# Fitting a minibinder to the mixed surface of DsrE

The bacterial sulfur reduction protein DsrE offers a binder several kinds of chemistry at one site. Aromatic rings lie among acidic and basic side chains, on a surface built from helices and loops. Covering such a site displaces water from polar and nonpolar groups together, and the problem is to give each an acceptable new neighbour.

The target sequence is: MAEKKFVFIITHSFDNPDKAAGALQLATNMKAFDAEVDIFLMDKGVTLAKKGFAETVEWQKKDEFSPLHELIKTLSEDLDVKFYVCASCVKHFDIDKANLIPNAEIKPGSFLGEMLMERQGLTF

The starting minibinder has 94 residues: QEVYLPNSKLDESNKQRIREALRNMGFSESQIDRIIDRLQENYDKYSGVADTRGIVIFVDDRRVGLLVIEDPDGTMKVFIDPKPSSGSSSSSNQ

The predicted pose of the binder on its target:
């Protein structure tokens, strides 16, 4: 049986954590349906990959969602979902290889282009 | 918009730098006061605990995202990312 293959392109973080949380929740749900899901963080979304950051995000509706850092932990550690981090954005947000969440890897934009040749892209 | 601060203290000088950036983005003084108050609360909670932290604030009907980074060299950056204004807003910049 062929698995459905996706890449979730997450572009929001501290600026709109509802969108980030929604995307991560959907990715978790799709893993439960045996979909293959990888995550590509770009723009402001790259900050989600910085170790310790997601725990600090405060917003008025945080109680309406699973905690952002728990969603990330479940996907990254429990479900073995890969988190790719856009290389062009990491300098701007002071992100480097030594302080990434588990199962994260910095990749150039061309890597996303390669993924999209074989995967359905969903942008959040 | 980025605001570069010469030290990691949220003192009156650094607050004035942040206020000026917010004015340039079109916020009223009362809106700025609310944003600064929330930033002060976050600073009190996380300065010395987490060097990078995020805040989402709603001022009236406008969402504002803030990212605070305290750099190792003792400086601080504040990224201010407001949700764009409604497209039906009247022009008040004339």
């Amino acid at each position: 049986m062929a698995e459905k293959k996706f890449v979730f392109i997450i572009t929001h973080s501290f600026d709109n954590p509802d969108k980030a949380a929604g995307a991560l929740q959907l990715a978790t749900n799709m893993k439960a349906f045996d979909a293959e899901v990888d995550i590509f963080l770009m723009d402001k979304g790259v900050t989600l990959a910085k170790k310790g950051f997601a725990e600090t995000v405060e917003w008025q509706k945080k109680d309406e969602f699973s905690p952002l850092h728990e969603l990330i932990k479940t996907l990254s550690e429990d479900l073995d979902v890969k988190f790719y981090v856009c290389a062009s954005c990491v300098k701007h947000f002071d992100i480097d290889k030594a302080n990434l969440i588990p199962n994260a890897e910095i990749k150039p934009g061309s890597f996303l282009g390669e993924m999209l040749m074989e995967r359905q892209g969903l942008t959040f | 918009q980025e605001v570069y601060l010469p030290n990691s203290k949220l003192d009156e000088s650094n607050k004035q730098r942040i206020r000026e950036a917010l004015r340039n983005m079109g916020f009223s003084e009362s809106q700025i006061d609310r944003i600064i108050d929330r930033l002060q609360e976050n600073y009190d909670k996380y300065s010395g605990v987490a060097d990078t932290r995020g805040i989402v604030i709603f001022v009236d009907d406008r969402r504002v995202g803030l990212l605070v980074i305290e750099d190792p060299d003792g400086t601080m950056k504040v990224f201010i990312d407001p949700k764009p204004s409604s497209g039906s807003s009247s022009s008040s910049n004339q």

Every effect below comes from comparing predicted complexes, so structures and outcomes alike are computed, not measured.

In the starting complex, the binder's second strand runs along target Thr56 and Glu58, with its second helix alongside. The third and fourth strands cover target Phe14, Phe53, His92 and Phe93. Each variant is made from the best design so far, the incumbent, and is judged against it.

## 1. I57V/L67E

The double mutation I57V/L67E is predicted to weaken binding. Binder Ile57, in the second strand, has no consistent target contact, whereas Leu67, in the third, rests against target Phe14, Phe53 and Phe93. The variant cannot be placed reliably on the target. A carboxylate among aromatic rings is the likelier cause, although the two mutations are not separated. The starting design remains the incumbent.

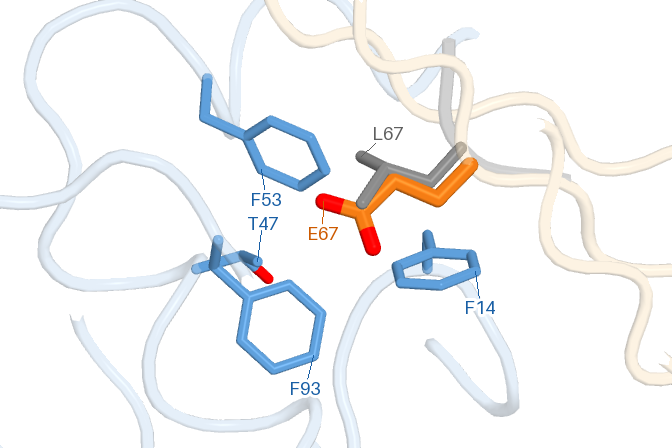
L67E is shown with the old side chain in gray, the new one in orange, and target Phe14, Thr47, Phe53 and Phe93 in blue. The close-ups each come from a single predicted structure, whose polar contacts are dashed; the description keeps to bonds found in a majority of the models.

## 2. R38I/D81L

With R38I/D81L the modelled interface deteriorates, and both mutations are dropped. In the incumbent, Arg38 of the second helix forms a salt bridge with target Glu58, and Asp81 of the fourth strand pairs with target Lys44, though it also lies near the like-charged target Asp15. Hydrocarbon side chains can sustain neither bridge, which may explain the loss, but the variant's position is too uncertain to reveal its contacts.

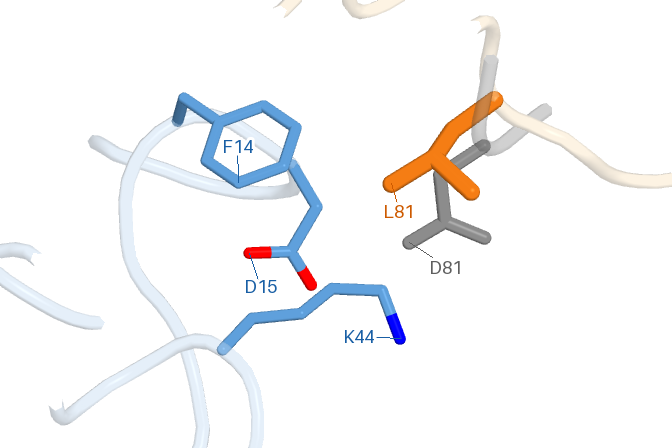
D81L is drawn beside target Phe14, Asp15 and Lys44.

## 3. R53Y/G54N

R53Y/G54N, at adjacent positions in the second strand, brings a predicted loss. Binder Arg53 lies against target Thr56, while the Gly54 backbone hydrogen bonds to Thr56 and to the backbone of target Glu58. No dependable arrangement emerges for the variant, which is set aside. Glycine permits a very close approach that asparagine might obstruct, but the tyrosine could also contribute.

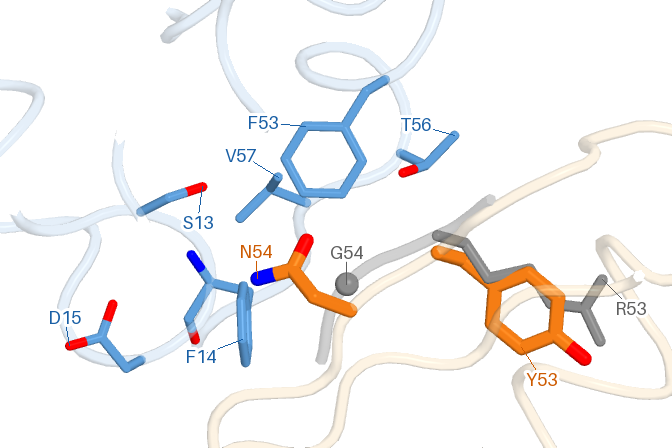
G54N and R53Y appear with the variant laid onto the earlier design's pose, near target Phe14, Phe53, Thr56 and Val57.

## 4. G54Y/F58N

Binding is predicted to weaken with G54Y/F58N, so the incumbent stays. A large ring replaces the backbone-bonded Gly54, and further along the binder strand a small amide replaces Phe58, which touches target Gln60. How this variant would sit is unclear. Crowding at the first position and lost packing at the second are both plausible.

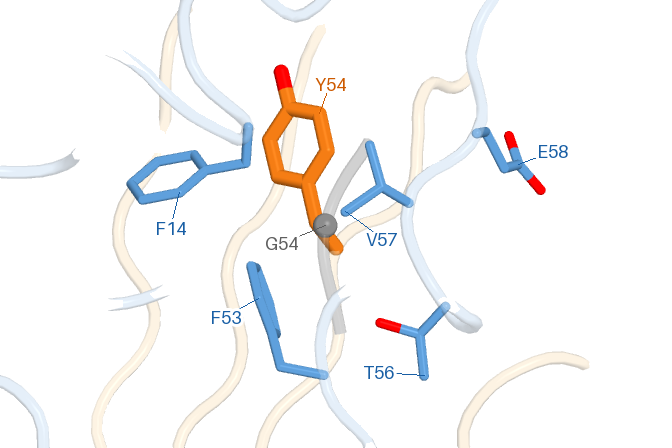
G54Y is shown among target Phe14, Phe53, Thr56, Val57 and Glu58.

## 5. L67M

L67M leaves predicted binding about the same. Like leucine, methionine contacts target Phe14, Phe53 and Phe93, and it also reaches target Thr47. Elsewhere, binder Tyr46 loses its hydrogen bond to target Glu58. The aromatic patch seems to accept a flexible nonpolar chain of similar size, but with no net advantage Leu67 is retained.

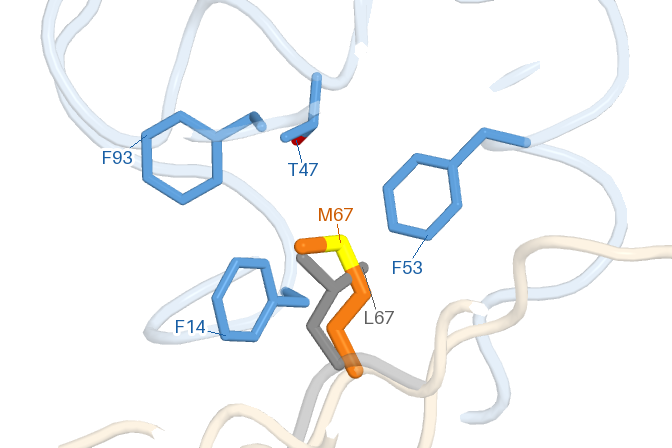
L67M faces target Phe14, Thr47, Phe53 and Phe93.

## 6. L67K

The single mutation L67K causes a large predicted loss and is discarded. Leucine's seat among the target phenylalanines gives way to a complex with no well-defined geometry. Lysine is long and flexible like methionine, so its charged tip is the probable difficulty: an ammonium group is costly to remove from water. This fits the earlier glutamate variant, suggesting that either charge is unwelcome here.

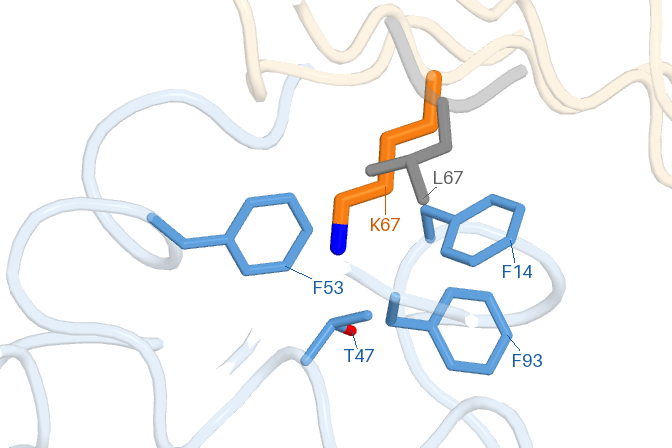
L67K is seen with the variant superimposed on the earlier design's pose, beside target Phe14, Thr47, Phe53 and Phe93.

## 7. N42H

N42H, in the second helix, is predicted to strengthen binding greatly. Binder Asn42 only grazes target Glu58, whereas histidine lies against that residue and hydrogen bonds to the backbone of target Thr56. Binder Ile55 also comes into contact with Glu58. The imidazole ring offers a flat face and a directional hydrogen bond together, apparently spanning a gap that the shorter amide leaves open. This variant becomes the incumbent.

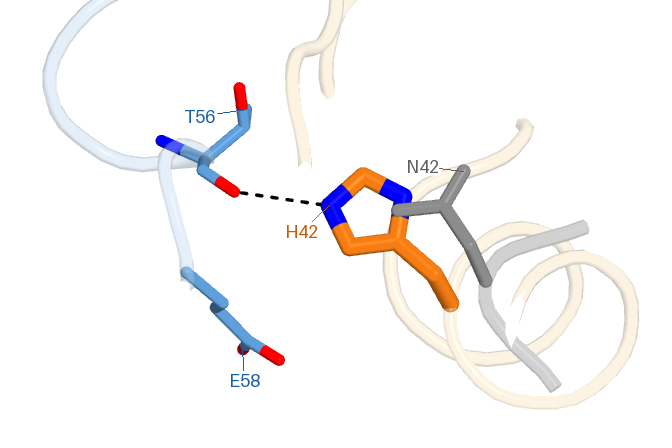
N42H is drawn with target Thr56 and Glu58.

## 8. I55W/I69M

The modelled interface deteriorates with I55W/I69M. In the second strand, tryptophan touches target Glu58 as isoleucine does. In the third, methionine keeps the contact with target Phe93 and extends to target Asp94, while binder Ala50 newly meets target Gly52. These added contacts do not explain the loss, and neither mutation is kept.

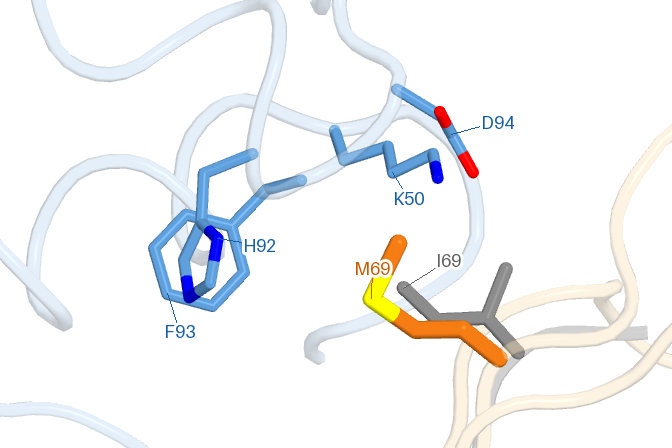
I69M lies near target Lys50, His92, Phe93 and Asp94.

## 9. V56S

V56S yields a predicted gain and joins N42H in the incumbent. At this second-strand position, serine preserves valine's contact with target Pro17 and its backbone hydrogen bond to target Glu58. It gives up target Trp59, and binder Phe79 parts from target Phe14. A smaller polar group may sit more easily beside the paired backbones, but the contacts alone do not account for the improvement.

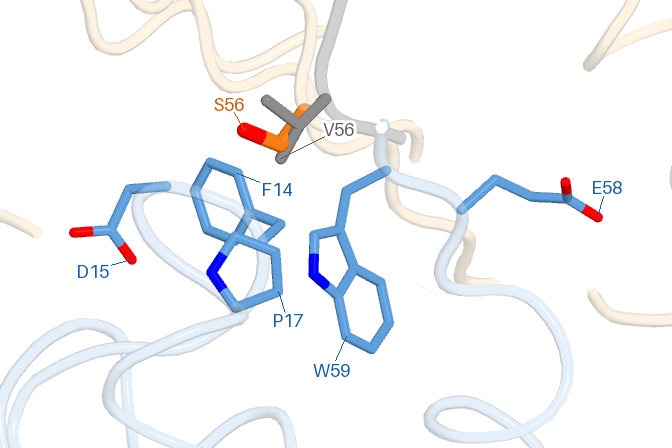
V56S is shown with target Phe14, Asp15, Pro17, Glu58 and Trp59.

## 10. R53Y/S86P

R53Y/S86P makes little difference to predicted binding and is not adopted. Tyrosine rests on target Thr56 as arginine does, and binder loop position 86 has no lasting contact either way. Binder Asp51 gains a salt bridge to target Lys50, while binder Tyr46 loses hold of target Glu58 and binder Leu67 of target Thr47. The tolerance of tyrosine here points to G54N as the likelier liability in variant 3.

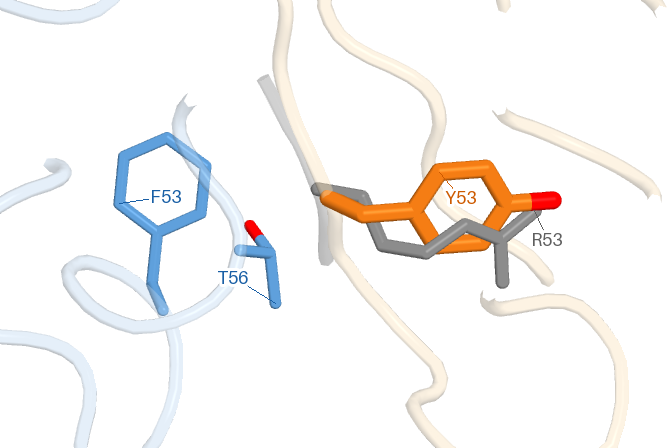
R53Y appears next to target Phe53 and Thr56.

## 11. G54I

G54I is predicted to weaken binding sharply. Binder Gly54 makes backbone hydrogen bonds with target Thr56 and Glu58, but with isoleucine the binder finds no convincing placement. Because this mutation stands alone, it supports what the asparagine and tyrosine variants suggest: there is probably too little room for such side chains where the two backbones meet. Glycine stays.

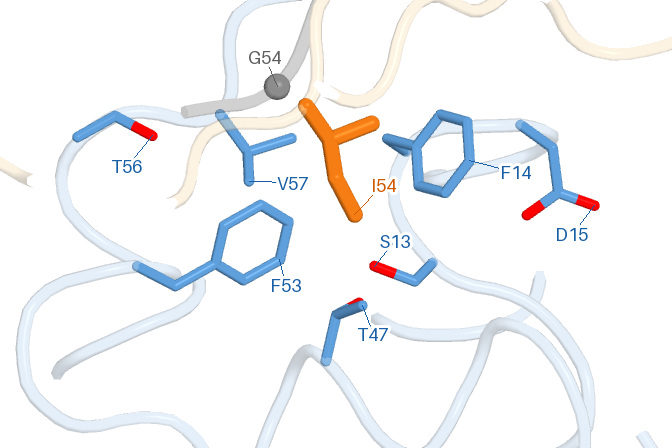
G54I is overlaid on the earlier design's pose, with target residues including Phe14, Phe53, Thr56 and Val57.

## 12. E2Q/D81K

A predicted loss follows from E2Q/D81K, and the incumbent is unchanged. Binder Glu2, in the first strand, lies against target His92 and hydrogen bonds to it, whereas glutamine scarcely reaches it. Binder Lys81 removes the like-charge pairing with target Asp15 and touches target Phe14, but it remains beside target Lys44, now without a salt bridge. Either lost polar interaction could outweigh the relief of repulsion.

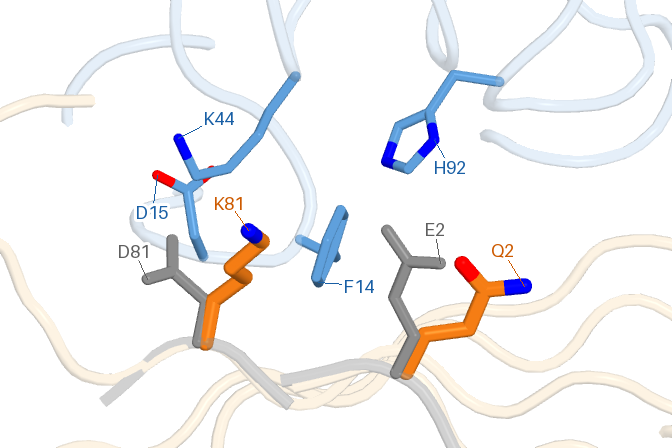
D81K and E2Q are drawn with target Phe14, Asp15, Lys44 and His92.

## 13. S86P

S86P alone has no appreciable effect on the modelled interface. Neither serine nor proline in this binder loop keeps in touch with the target, and the mutation is not carried forward. The result also suggests that variant 10 combines two neutral mutations, with no hidden cancellation between them.

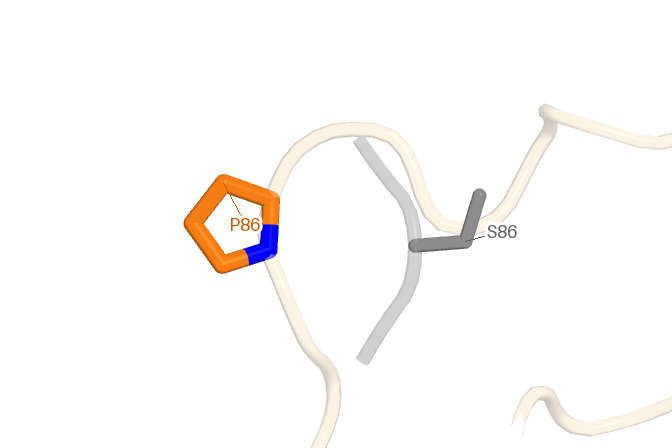
S86P is shown with the old binder laid onto the new pose and no target residue close enough to draw.

## 14. I55L/D71K

With I55L/D71K the modelled interface improves, and both mutations enter the incumbent. Leucine maintains isoleucine's contact with target Glu58. In the third strand, binder Asp71 lies near the equally negative target Asp94, which the replacement lysine only brushes. Binder Lys77 gains a hydrogen bond to the backbone of target His92, and binder Phe79 returns to target Phe14. Relief of repulsion is a reasonable explanation even without a new salt bridge, although the leucine's share cannot be separated.

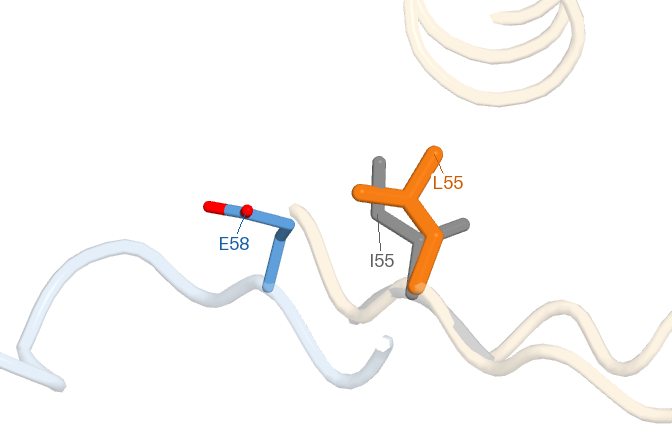
I55L sits beside target Glu58.

## 15. T52L

Predicted binding holds roughly level with T52L. Binder Thr52, in the second strand, hydrogen bonds to target Lys50 and lies against both it and target Phe53. Leucine forfeits the bond but extends the packing to target Thr47. Binder Asp51 forms a salt bridge with Lys50, while packing is lost between binder Glu2 and target His92, and between binder Phe79 and target Phe14. The exchanges appear to balance, and threonine is kept.

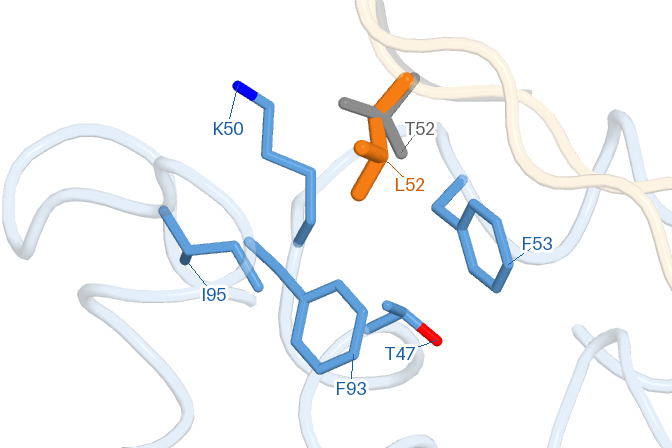
T52L is shown among target Thr47, Lys50, Phe53, Phe93 and Ile95.

## 16. L67I

L67I is predicted to weaken binding, so leucine remains. Both isomers contact target Phe14, Thr47, Phe53 and Phe93, though in the variant binder Ile69 loses touch with target Asp94. The unchanged partners at position 67 explain little. Since methionine is tolerated in an earlier incumbent, isoleucine's branch next to the backbone may be what fits less well.

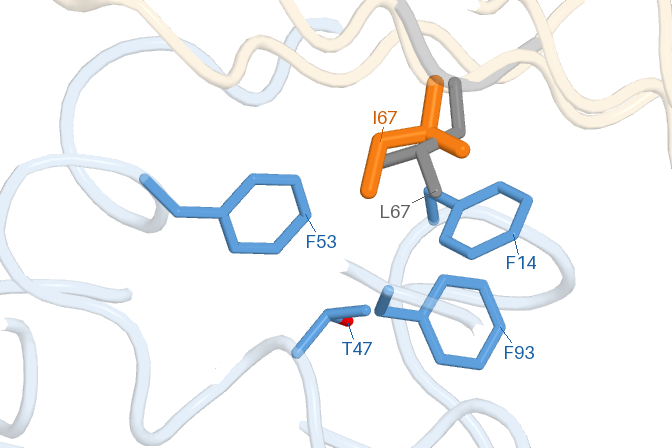
L67I is drawn against target Phe14, Thr47, Phe53 and Phe93.

## 17. D51P

D51P brings neither a clear predicted gain nor a loss, and is not adopted. Binder Asp51 occupies a loop and has no persistent target partner in the incumbent, and proline acquires none. Removing the charge and constraining the backbone here seem to matter little to the interface.

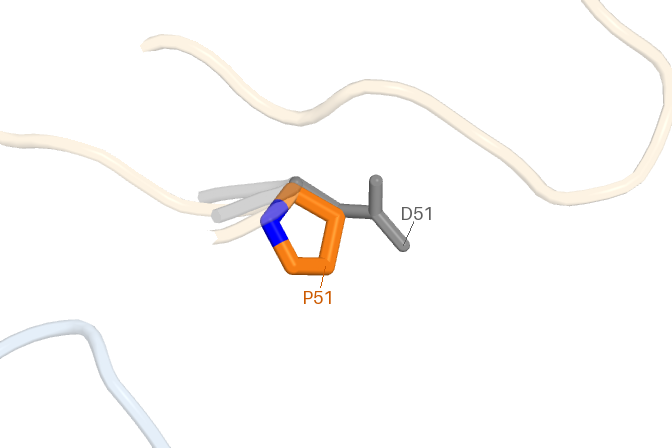
D51P is shown with no target residue near enough to be drawn.

## What the predictions favor at this site

The best design carries N42H/I55L/V56S/D71K. Its interface is modelled with confidence, and it is predicted to bind far more strongly than the starting design.

Its sequence is: QEVYLPNSKLDESNKQRIREALRNMGFSESQIDRIIDRLQEHYDKYSGVADTRGLSIFVDDRRVGLLVIEKPDGTMKVFIDPKPSSGSSSSSNQ

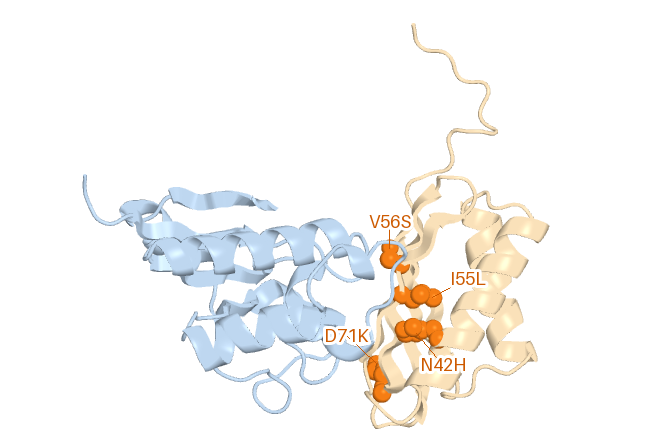
The whole final complex is shown with the target in pale blue, the binder in pale orange, and side chains that differ from the start as orange spheres.

The predictions favor a binder strand that closely approaches target Thr56 and Glu58 and hydrogen bonds through its backbone. Binder position 54 is best left as glycine, avoiding bulky replacements, and position 56 does better with serine than valine. From the adjacent helix, His42 supplies the largest predicted gain, engaging both target residues, while binder Lys45, Tyr46 and Leu55 also surround Glu58.

Over the target phenylalanines, the preference is for a nonpolar side chain of suitable shape at binder position 67, supported by Ile69 and Phe79. Leucine or methionine serves, isoleucine fares worse, and charge is best avoided.

Around this core, the predictions favor keeping binder Glu2 with target His92 and binder Asp81 with target Lys44, and avoiding an acid opposite target Asp94, although these preferences all rest on paired mutations. Binder positions 51, 52, 53 and 86 tolerate the substitutions tried. Extra contacts alone do not ensure a predicted gain: the site appears to reward a close backbone fit, an uncharged cover for its aromatic rings and well-matched polar partners.